# Editing a minibinder against an Acinetobacter DUF4143 protein

Our target was a DUF4143 domain-containing protein from Acinetobacter.

Target sequence: MKTIEELGILFSSHKYRFYNEKDLQLAIEQMFIANEIPYEREVRLSNKDIIDFTVELDVGKVGVELKIDGARNALLRQINRYLSHDSIKALYVVGTPYWVNNIPIQLNNKFIYRHRILVGVF

Starting binder: NLSISELKKVVIQIAREIEDPDESEAKAVKVVKENGVTDDELEEVMDVFFPENERAMAARAAAQ

Backbone model:
């Protein structure tokens, strides 16, 4: 089982080329496969809530949500809903928006990890 | 173009004046981007916006 820290290193070790969120999802999925990370994609948590991925790490099931656009306030509402589900131990937000590193580190007594993708670095 | 210090004052005012927090965020981002800032500068300016946006929402809720 990988740790949260090891997963973060893997996110930062890749350069991602994508035109939309679906392309990014595919690139991230290939990284999980190449590194033998157990995962599910498009996981339904409720009638309204589908998270991009869940991964099995040393701490348990961690949600992974990808963003390439959108507003910070909208994401915070989404995070609150996701972390209300007992099956999710923590959340990893990976994305390009300027606010990714300004997301709180904790909500609902669960940790939130963030990785900002820098566009245009090759 | 406004300086980073001036933009911070502007977005604080936007957070206080626009009651809908989503509309407030969108307006603040638009104004800052119109001044030709880098992504790092946008982040720096918006770092002062979000706490003020949250305080304004809390103050309005308490007044009801």
């Amino acid at each position: 089982m990988k740790t949260i820290e090891e997963l973060g290193i893997l996110f930062s070790s890749h350069k991602y080329r994508f035109y939309n969120e679906k392309d990014l999802q595919l690139a991230i999925e290939q990284m999980f496969i190449a590194n033998e990370i157990p995962y599910e994609r498009e996981v339904r948590l409720s009638n309204k809530d589908i998270i991009d991925f869940t991964v099995e790490l040393d701490v348990g099931k961690v949600g992974v949500e990808l963003k390439i656009d959108g507003a910070r306030n909208a994401l915070l509402r989404q995070i609150n809903r996701y972390l209300s589900h007992d099956s999710i131990k923590a959340l990893y937000v990976v994305g390009t928006p300027y606010w990714v590193n300004n997301i709180p580190i904790q909500l609902n007594n669960k940790f939130i990890y963030r990785h900002r993708i820098l566009v245009g670095v090759f | 173009n406004l300086s980073i210090s001036e933009l911070k004052k502007v977005v604080i005012q936007i957070a206080r004046e626009i009651e809908d927090p989503d509309e407030s965020e969108a307006k603040a981002v638009k104004v800052v981007k119109e001044n030709g800032v880098t992504d790092d500068e946008l982040e720096e300016v918006m770092d002062v916006f979000f706490p003020e946006n949250e305080r304004a929402m809390a103050a309005r809720a308490a007044a009801q």

Nothing here was measured at the bench; every structure and every effect on binding came from a model.

## P21D

We begin with P21D, which gave a poorer predicted binder than the starting design. Pro21, in the binder's second helix, had only grazed the target's Asn73, yet with aspartate the binder could not be placed reliably. So small a contact explains little; perhaps proline's rigid ring helped shape the helix.

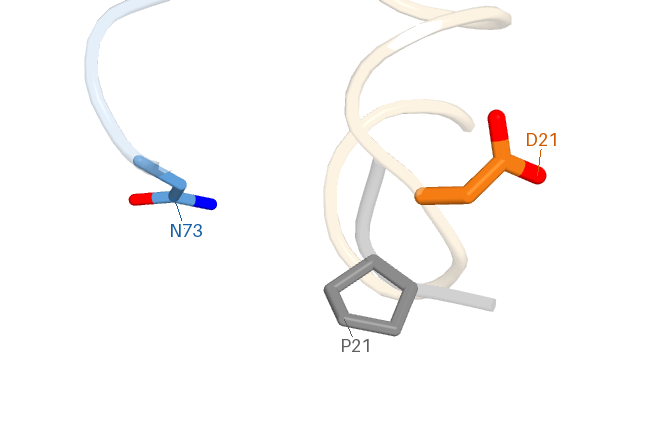
P21D beside target Asn73, with the old side chain gray, the new one orange and the target blue. The close-ups each come from a single predicted structure, whose polar contacts are dashed; the text follows the consensus of the predictions, so the two can differ.

## L42I, D47T and E54Q

Together, L42I, D47T and E54Q left predicted binding about the same, so the start remained the current lead. Along the binder's third helix, Ile42 rested against target Tyr98 as leucine had. Thr47 lost a hydrogen bond to target Asn102, and neutral Gln54 lost a salt bridge to target Arg72. Neither bond seemed indispensable in this combination.

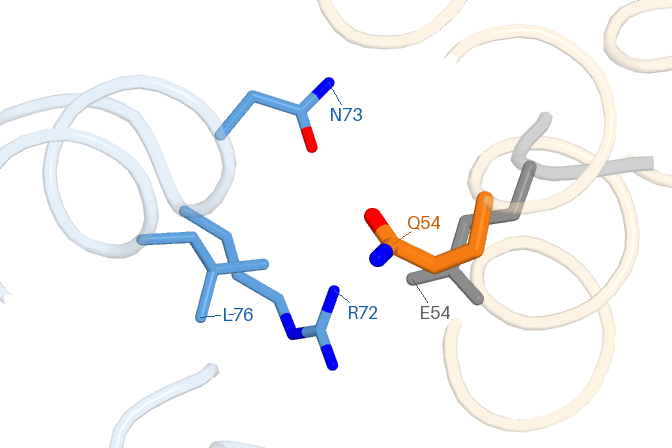
E54Q with target Arg72, Asn73 and Leu76.

## K9Q, E43Q and D47N

A poorer predicted binder came from K9Q, E43Q and D47N. Binder Lys9, in the first helix, had no lasting target contact, while Glu43 had paired with target Arg116 and Asp47 had hydrogen-bonded to target Asn102. The variant's placement was uncertain. Removing a negative charge beside arginine is one plausible cause.

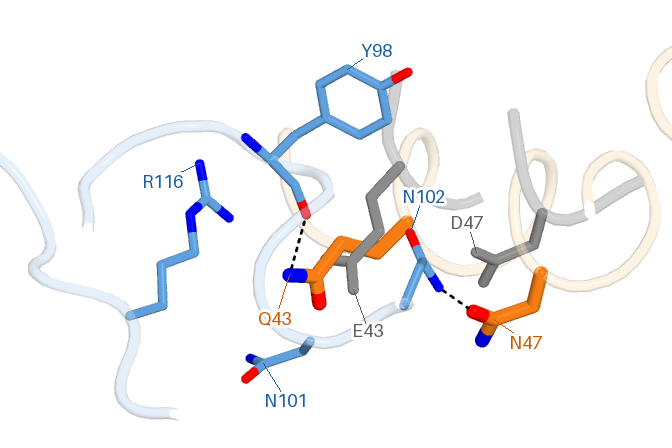
E43Q and D47N near target Tyr98, Asn101, Asn102 and Arg116.

## P21N, E43I and N53Y

Next came P21N, E43I and N53Y, a poorer predicted binder with no dependable docking arrangement. Isoleucine could not replace Glu43's salt bridge to target Arg116. The binder also gave up Pro21 and the third helix's Asn53, a hydrogen-bond partner of target Asn73, so the blame could lie with any of them.

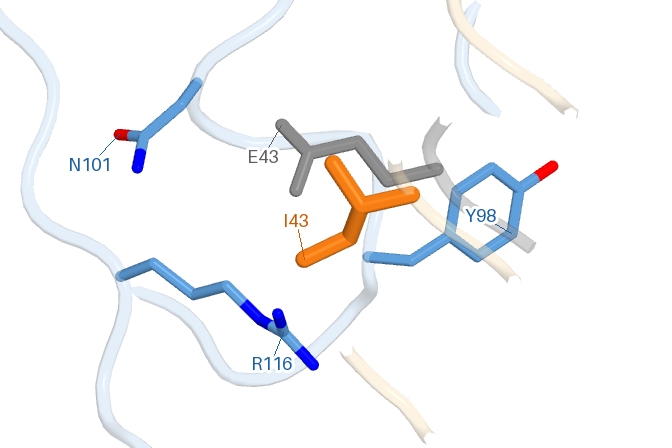
E43I with target Tyr98, Asn101 and Arg116.

## D22P, L42F and F50W

With D22P, L42F and F50W, the design became a poorer predicted binder. Binder Asp22, in the second helix, had formed a salt bridge with target Arg77. Leu42 had leaned on target Tyr98, and Phe50 had nestled against target Arg72, Tyr98 and Trp99. No trustworthy complex emerged; the lost charge or the bulkier rings may have spoiled the fit.

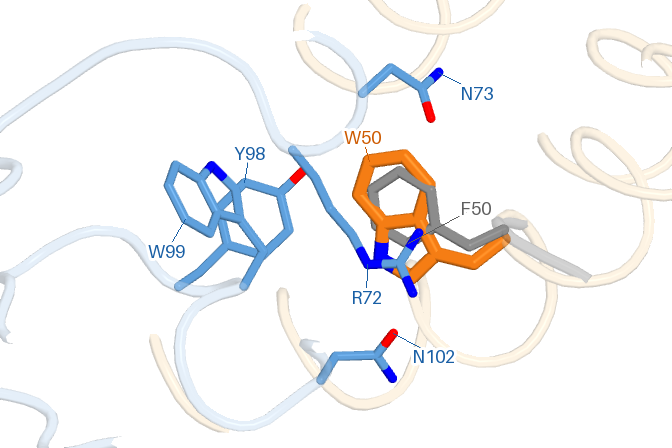
F50W, laid onto the earlier design's pose, among target Arg72, Tyr98 and Trp99.

## D22N, E25Q and D40A

The variant carrying D22N, E25Q and D40A was a poorer predicted binder, and its position was unresolved. Binder Glu25, in the second helix, had hydrogen-bonded to the backbone of target Arg72 and Asn73, whereas binder Asp40 had no regular partner. Neutral amides may have weakened those bonds and position 22's attraction to target Arg77.

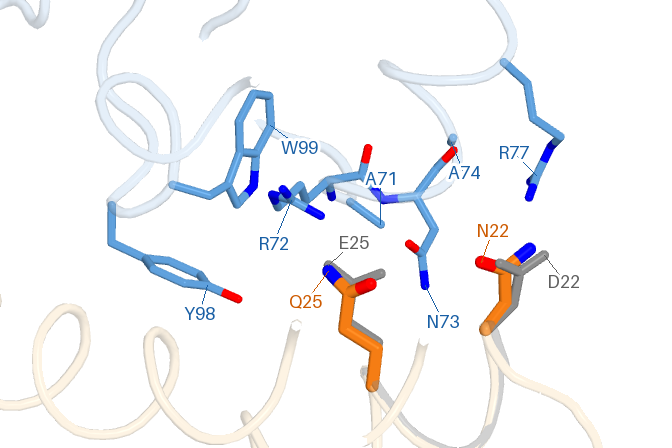
E25Q and D22N, overlaid on the earlier pose, near target Arg72, Asn73 and Arg77.

## P21N, E25R and L42Y

Combining P21N, E25R and L42Y produced a poorer predicted binder that could not be docked with confidence. Arginine reversed the binder's charge beside target Arg72 and replaced a hydrogen-bond acceptor with a donor. That looks unfavorable, although losing Pro21 or crowding target Tyr98 could also have contributed.

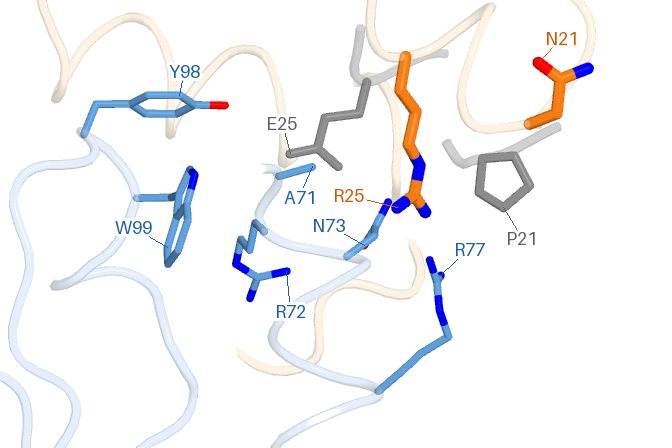
E25R and P21N, superimposed on the earlier pose, near target Ala71, Arg72 and Asn73.

## V29M and M46F

V29M with M46F also made a poorer predicted binder. Binder Val29 and Met46 had pressed on target Tyr98 from the second and third helices. The replacements were hydrophobic but larger, and the resulting complex was uncertain, suggesting limited room around that ring.

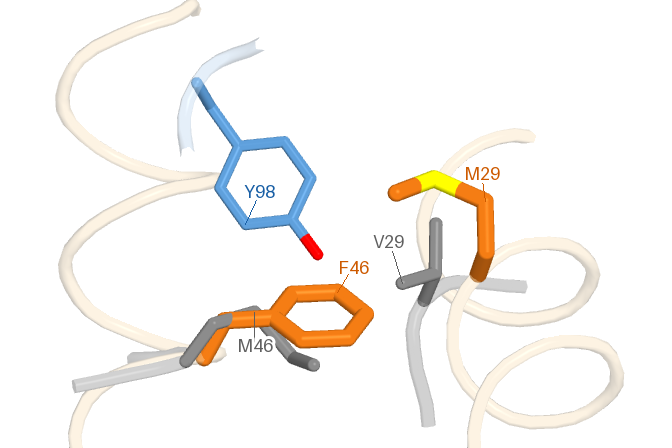
M46F and V29M around target Tyr98.

## D39G and F50T

After D39G and F50T, we again had a poorer predicted binder, with no reliable placement. In the binder's third helix, glycine removed Asp39's charge pairing with target Arg116. Threonine offered far less surface than Phe50 had spread across target Arg72, Tyr98 and Trp99. Either loss could have mattered.

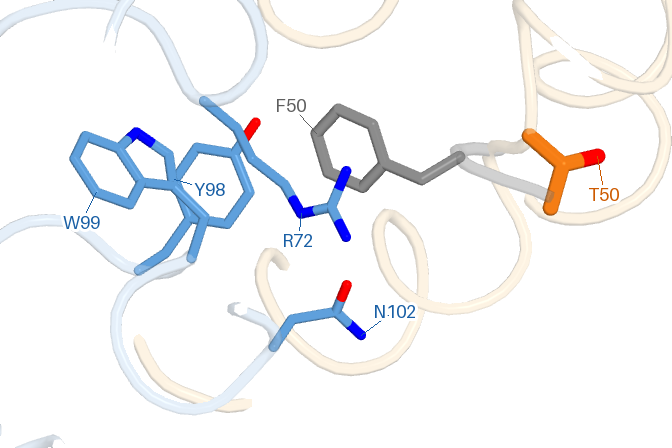
F50T, laid onto the earlier pose, with target Arg72, Tyr98, Trp99 and Asn102.

## D47N

On its own, D47N gave a better predicted binder and became the current lead. Binder residue 47 hydrogen-bonded to target Asn102 both before and after. An amide can donate as well as accept, and may suit this neutral partner better than a charged carboxylate. The earlier setback containing D47N therefore probably involved K9Q or E43Q.

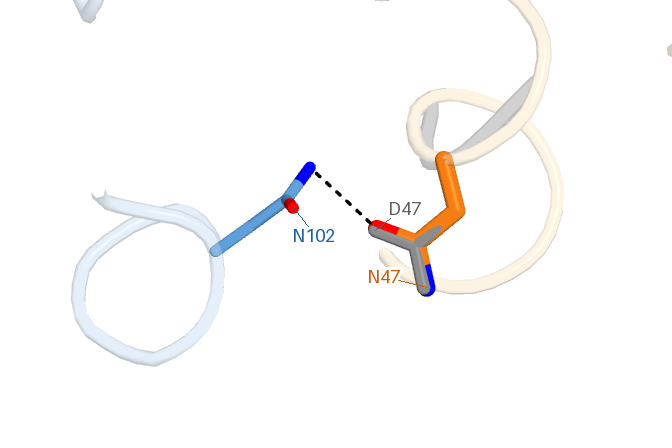
D47N beside target Asn102.

## V11T and P21D

Added to that lead, V11T and P21D made a much poorer predicted binder. Binder Val11, in the first helix, had no persistent target contact, but Pro21's backbone had been hydrogen-bonding to target Asn73. The variant lacked a credible pose, echoing P21D alone and pointing toward the lost proline.

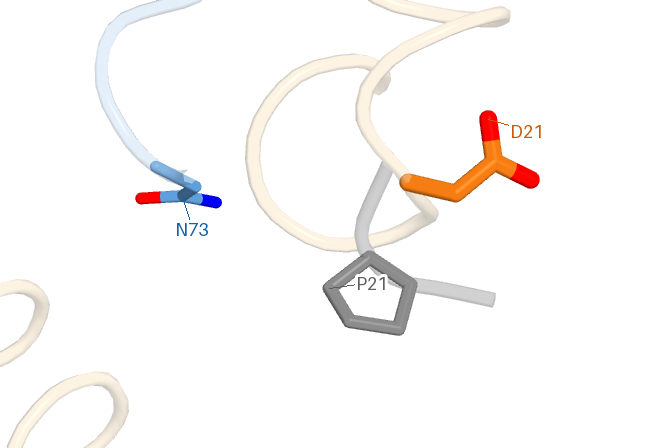
P21D next to target Asn73.

## P21D and E54D

Pairing P21D with E54D yielded a far poorer predicted binder. The current lead had used Pro21's backbone to reach target Asn73 and Glu54's charge to hold target Arg72. Neither contact could be assessed in the uncertain new complex, though P21D's history made it the likelier culprit.

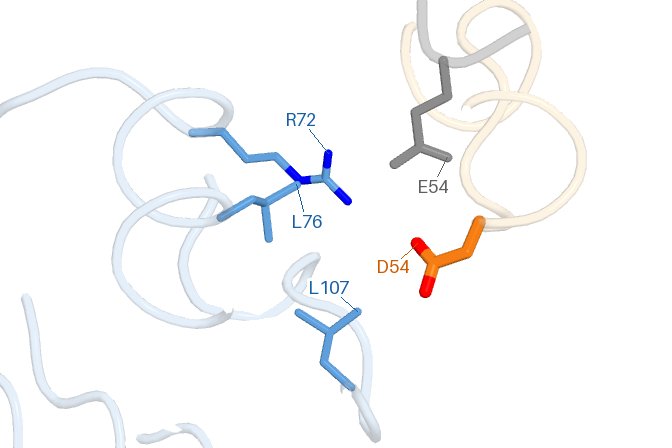
E54D, overlaid on the earlier pose, with target Arg72, Leu76 and Leu107.

## P21L and D22Q

A much poorer predicted binder followed from P21L and D22Q. These neighboring binder positions had engaged target Asn73 and Arg77, and no convincing arrangement remained. Leucine lacks proline's backbone constraint and glutamine lacks aspartate's charge, so both shape and attraction may have suffered.

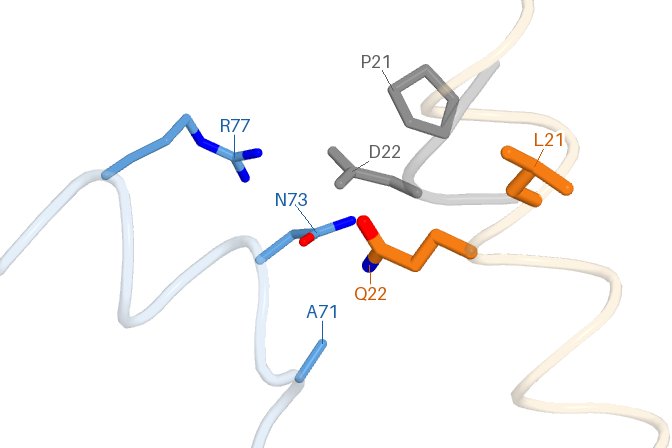
D22Q and P21L near target Ala71, Asn73 and Arg77.

## D40S, P51A and E54D

D40S, P51A and E54D made a far better predicted binder, and all three entered the current lead. Binder positions 40 and 51, in the third helix, had no sustained target contact before or after. The shorter Asp54 kept the salt bridge to target Arg72, while Phe50 regained packing against target Trp99.

Proline tends to disrupt the interior of a helix, so alanine may have let this one settle more favorably. No variant separated the three contributions, however.

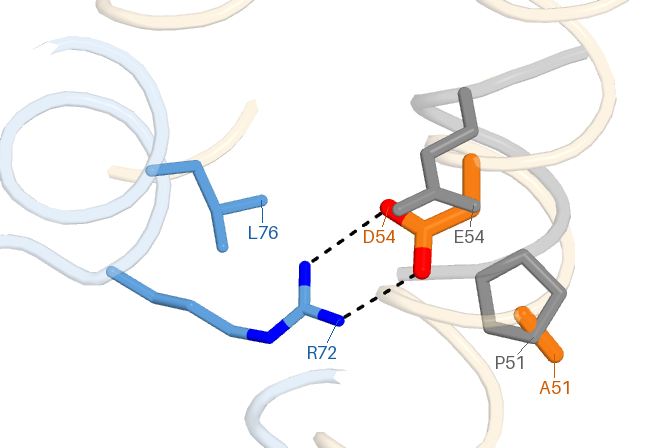
E54D and P51A with target Arg72 and Leu76.

## E25L and N47H

With E25L and N47H, the result was a much poorer predicted binder whose docking was unclear. Leucine's side chain could not reproduce binder Glu25's hydrogen bonds to target Arg72 and Asn73. Histidine may also have fitted target Asn102 less neatly than asparagine had.

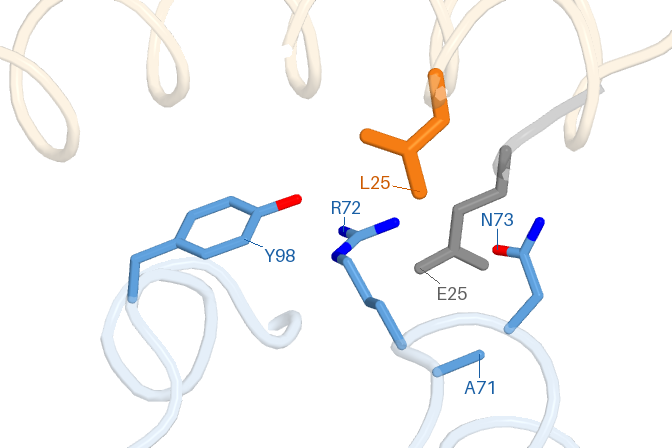
E25L among target Ala71, Arg72, Asn73 and Tyr98.

## V11T and N53L

The combination of V11T and N53L was a better predicted binder, and both edits were carried forward. Binder Thr11 made no steady contact, and Leu53 merely brushed target Asn73, where asparagine had hydrogen-bonded.

Elsewhere, binder Pro21 exchanged its backbone hydrogen bond to target Asn73 for packing, and Asp22 settled against target Ala71. Binder Glu25 gained a hydrogen bond to target Tyr98, while losing its packing on target Arg72 and its bond to the backbone of target Asn73. This rearrangement may explain the gain better than either new side chain's contacts.

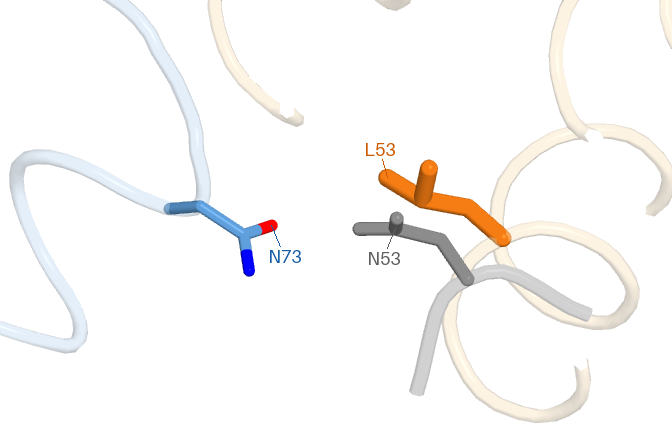
N53L beside target Asn73.

## D39T and L53M

Against this new lead, D39T with L53M was a poorer predicted binder. Binder Thr39 only skimmed target Arg116, losing the salt bridge, and Met53 lightly touched target Arg72 instead of Asn73. Binder Asp22 and Glu25 shifted their contacts toward target Arg72 and Asn73, with Glu25 losing its hydrogen bonds to target Tyr98 and Trp99. The missing charge or this shift could account for the decline.

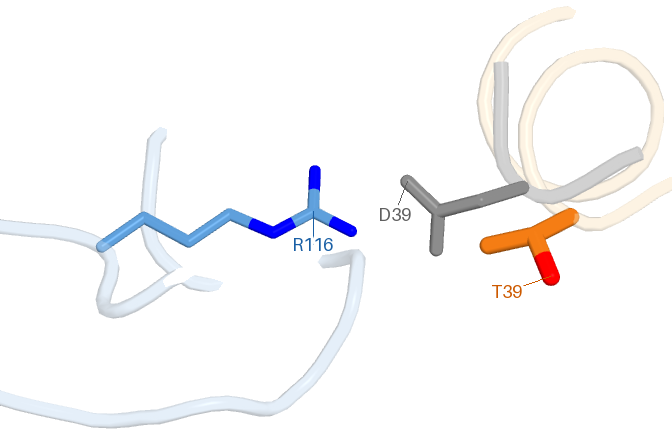
D39T beside target Arg116.

## P21H and N47Q

P21H and N47Q gave a far poorer predicted binder. Binder His21 scarcely reached target Asn73, where proline had packed, and the longer Gln47 lay against target Asn102 without the hydrogen bond. Binder Asp22 left target Ala71, and Glu25 again traded its bonds to target Tyr98 and Trp99 for contacts with Arg72 and Asn73. Both edits may have disturbed a close fit.

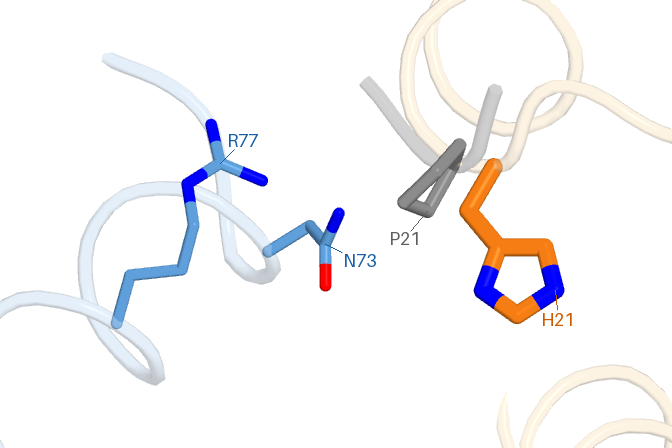
P21H with target Asn73 and Arg77.

## V11T, D40S, D47N, P51A, N53L and E54D together

The best design carried these six edits. It was a far better predicted binder than the start, and its interface was modelled with confidence.

Final binder: NLSISELKKVTIQIAREIEDPDESEAKAVKVVKENGVTDSELEEVMNVFFAELDRAMAARAAAQ

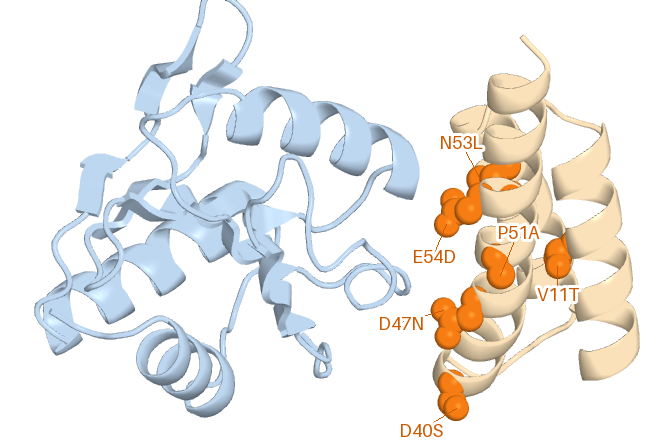
The whole final complex, with the target pale blue, the binder pale orange and side chains that differ from the start as orange spheres.

So what did this target want? On the binder's second helix, the predictions favored Pro21 against target Asn73 and an acidic Asp22 paired with target Arg77. They also favored Glu25, accepting hydrogen bonds from the target's Arg72 backbone, Tyr98 and Trp99. Hydrophobic binder residues Val29, Leu42, Met46 and Phe50 surrounded target Tyr98, with isoleucine apparently tolerated at 42.

Along the third helix, they favored acids at 39 and 43 for target Arg116, and asparagine at 47 for target Asn102, the only gain traced to a single edit. Binder Asp54, facing target Arg72, was favored as part of a combination, as were Ala51 and Leu53.

The predictions argued against replacing binder Pro21, removing the acids at 22, 25, 39 or 43, enlarging the side chains around target Tyr98, or shrinking binder Phe50. Except for P21D, those warnings rested on edits made in groups, so they remain inferences.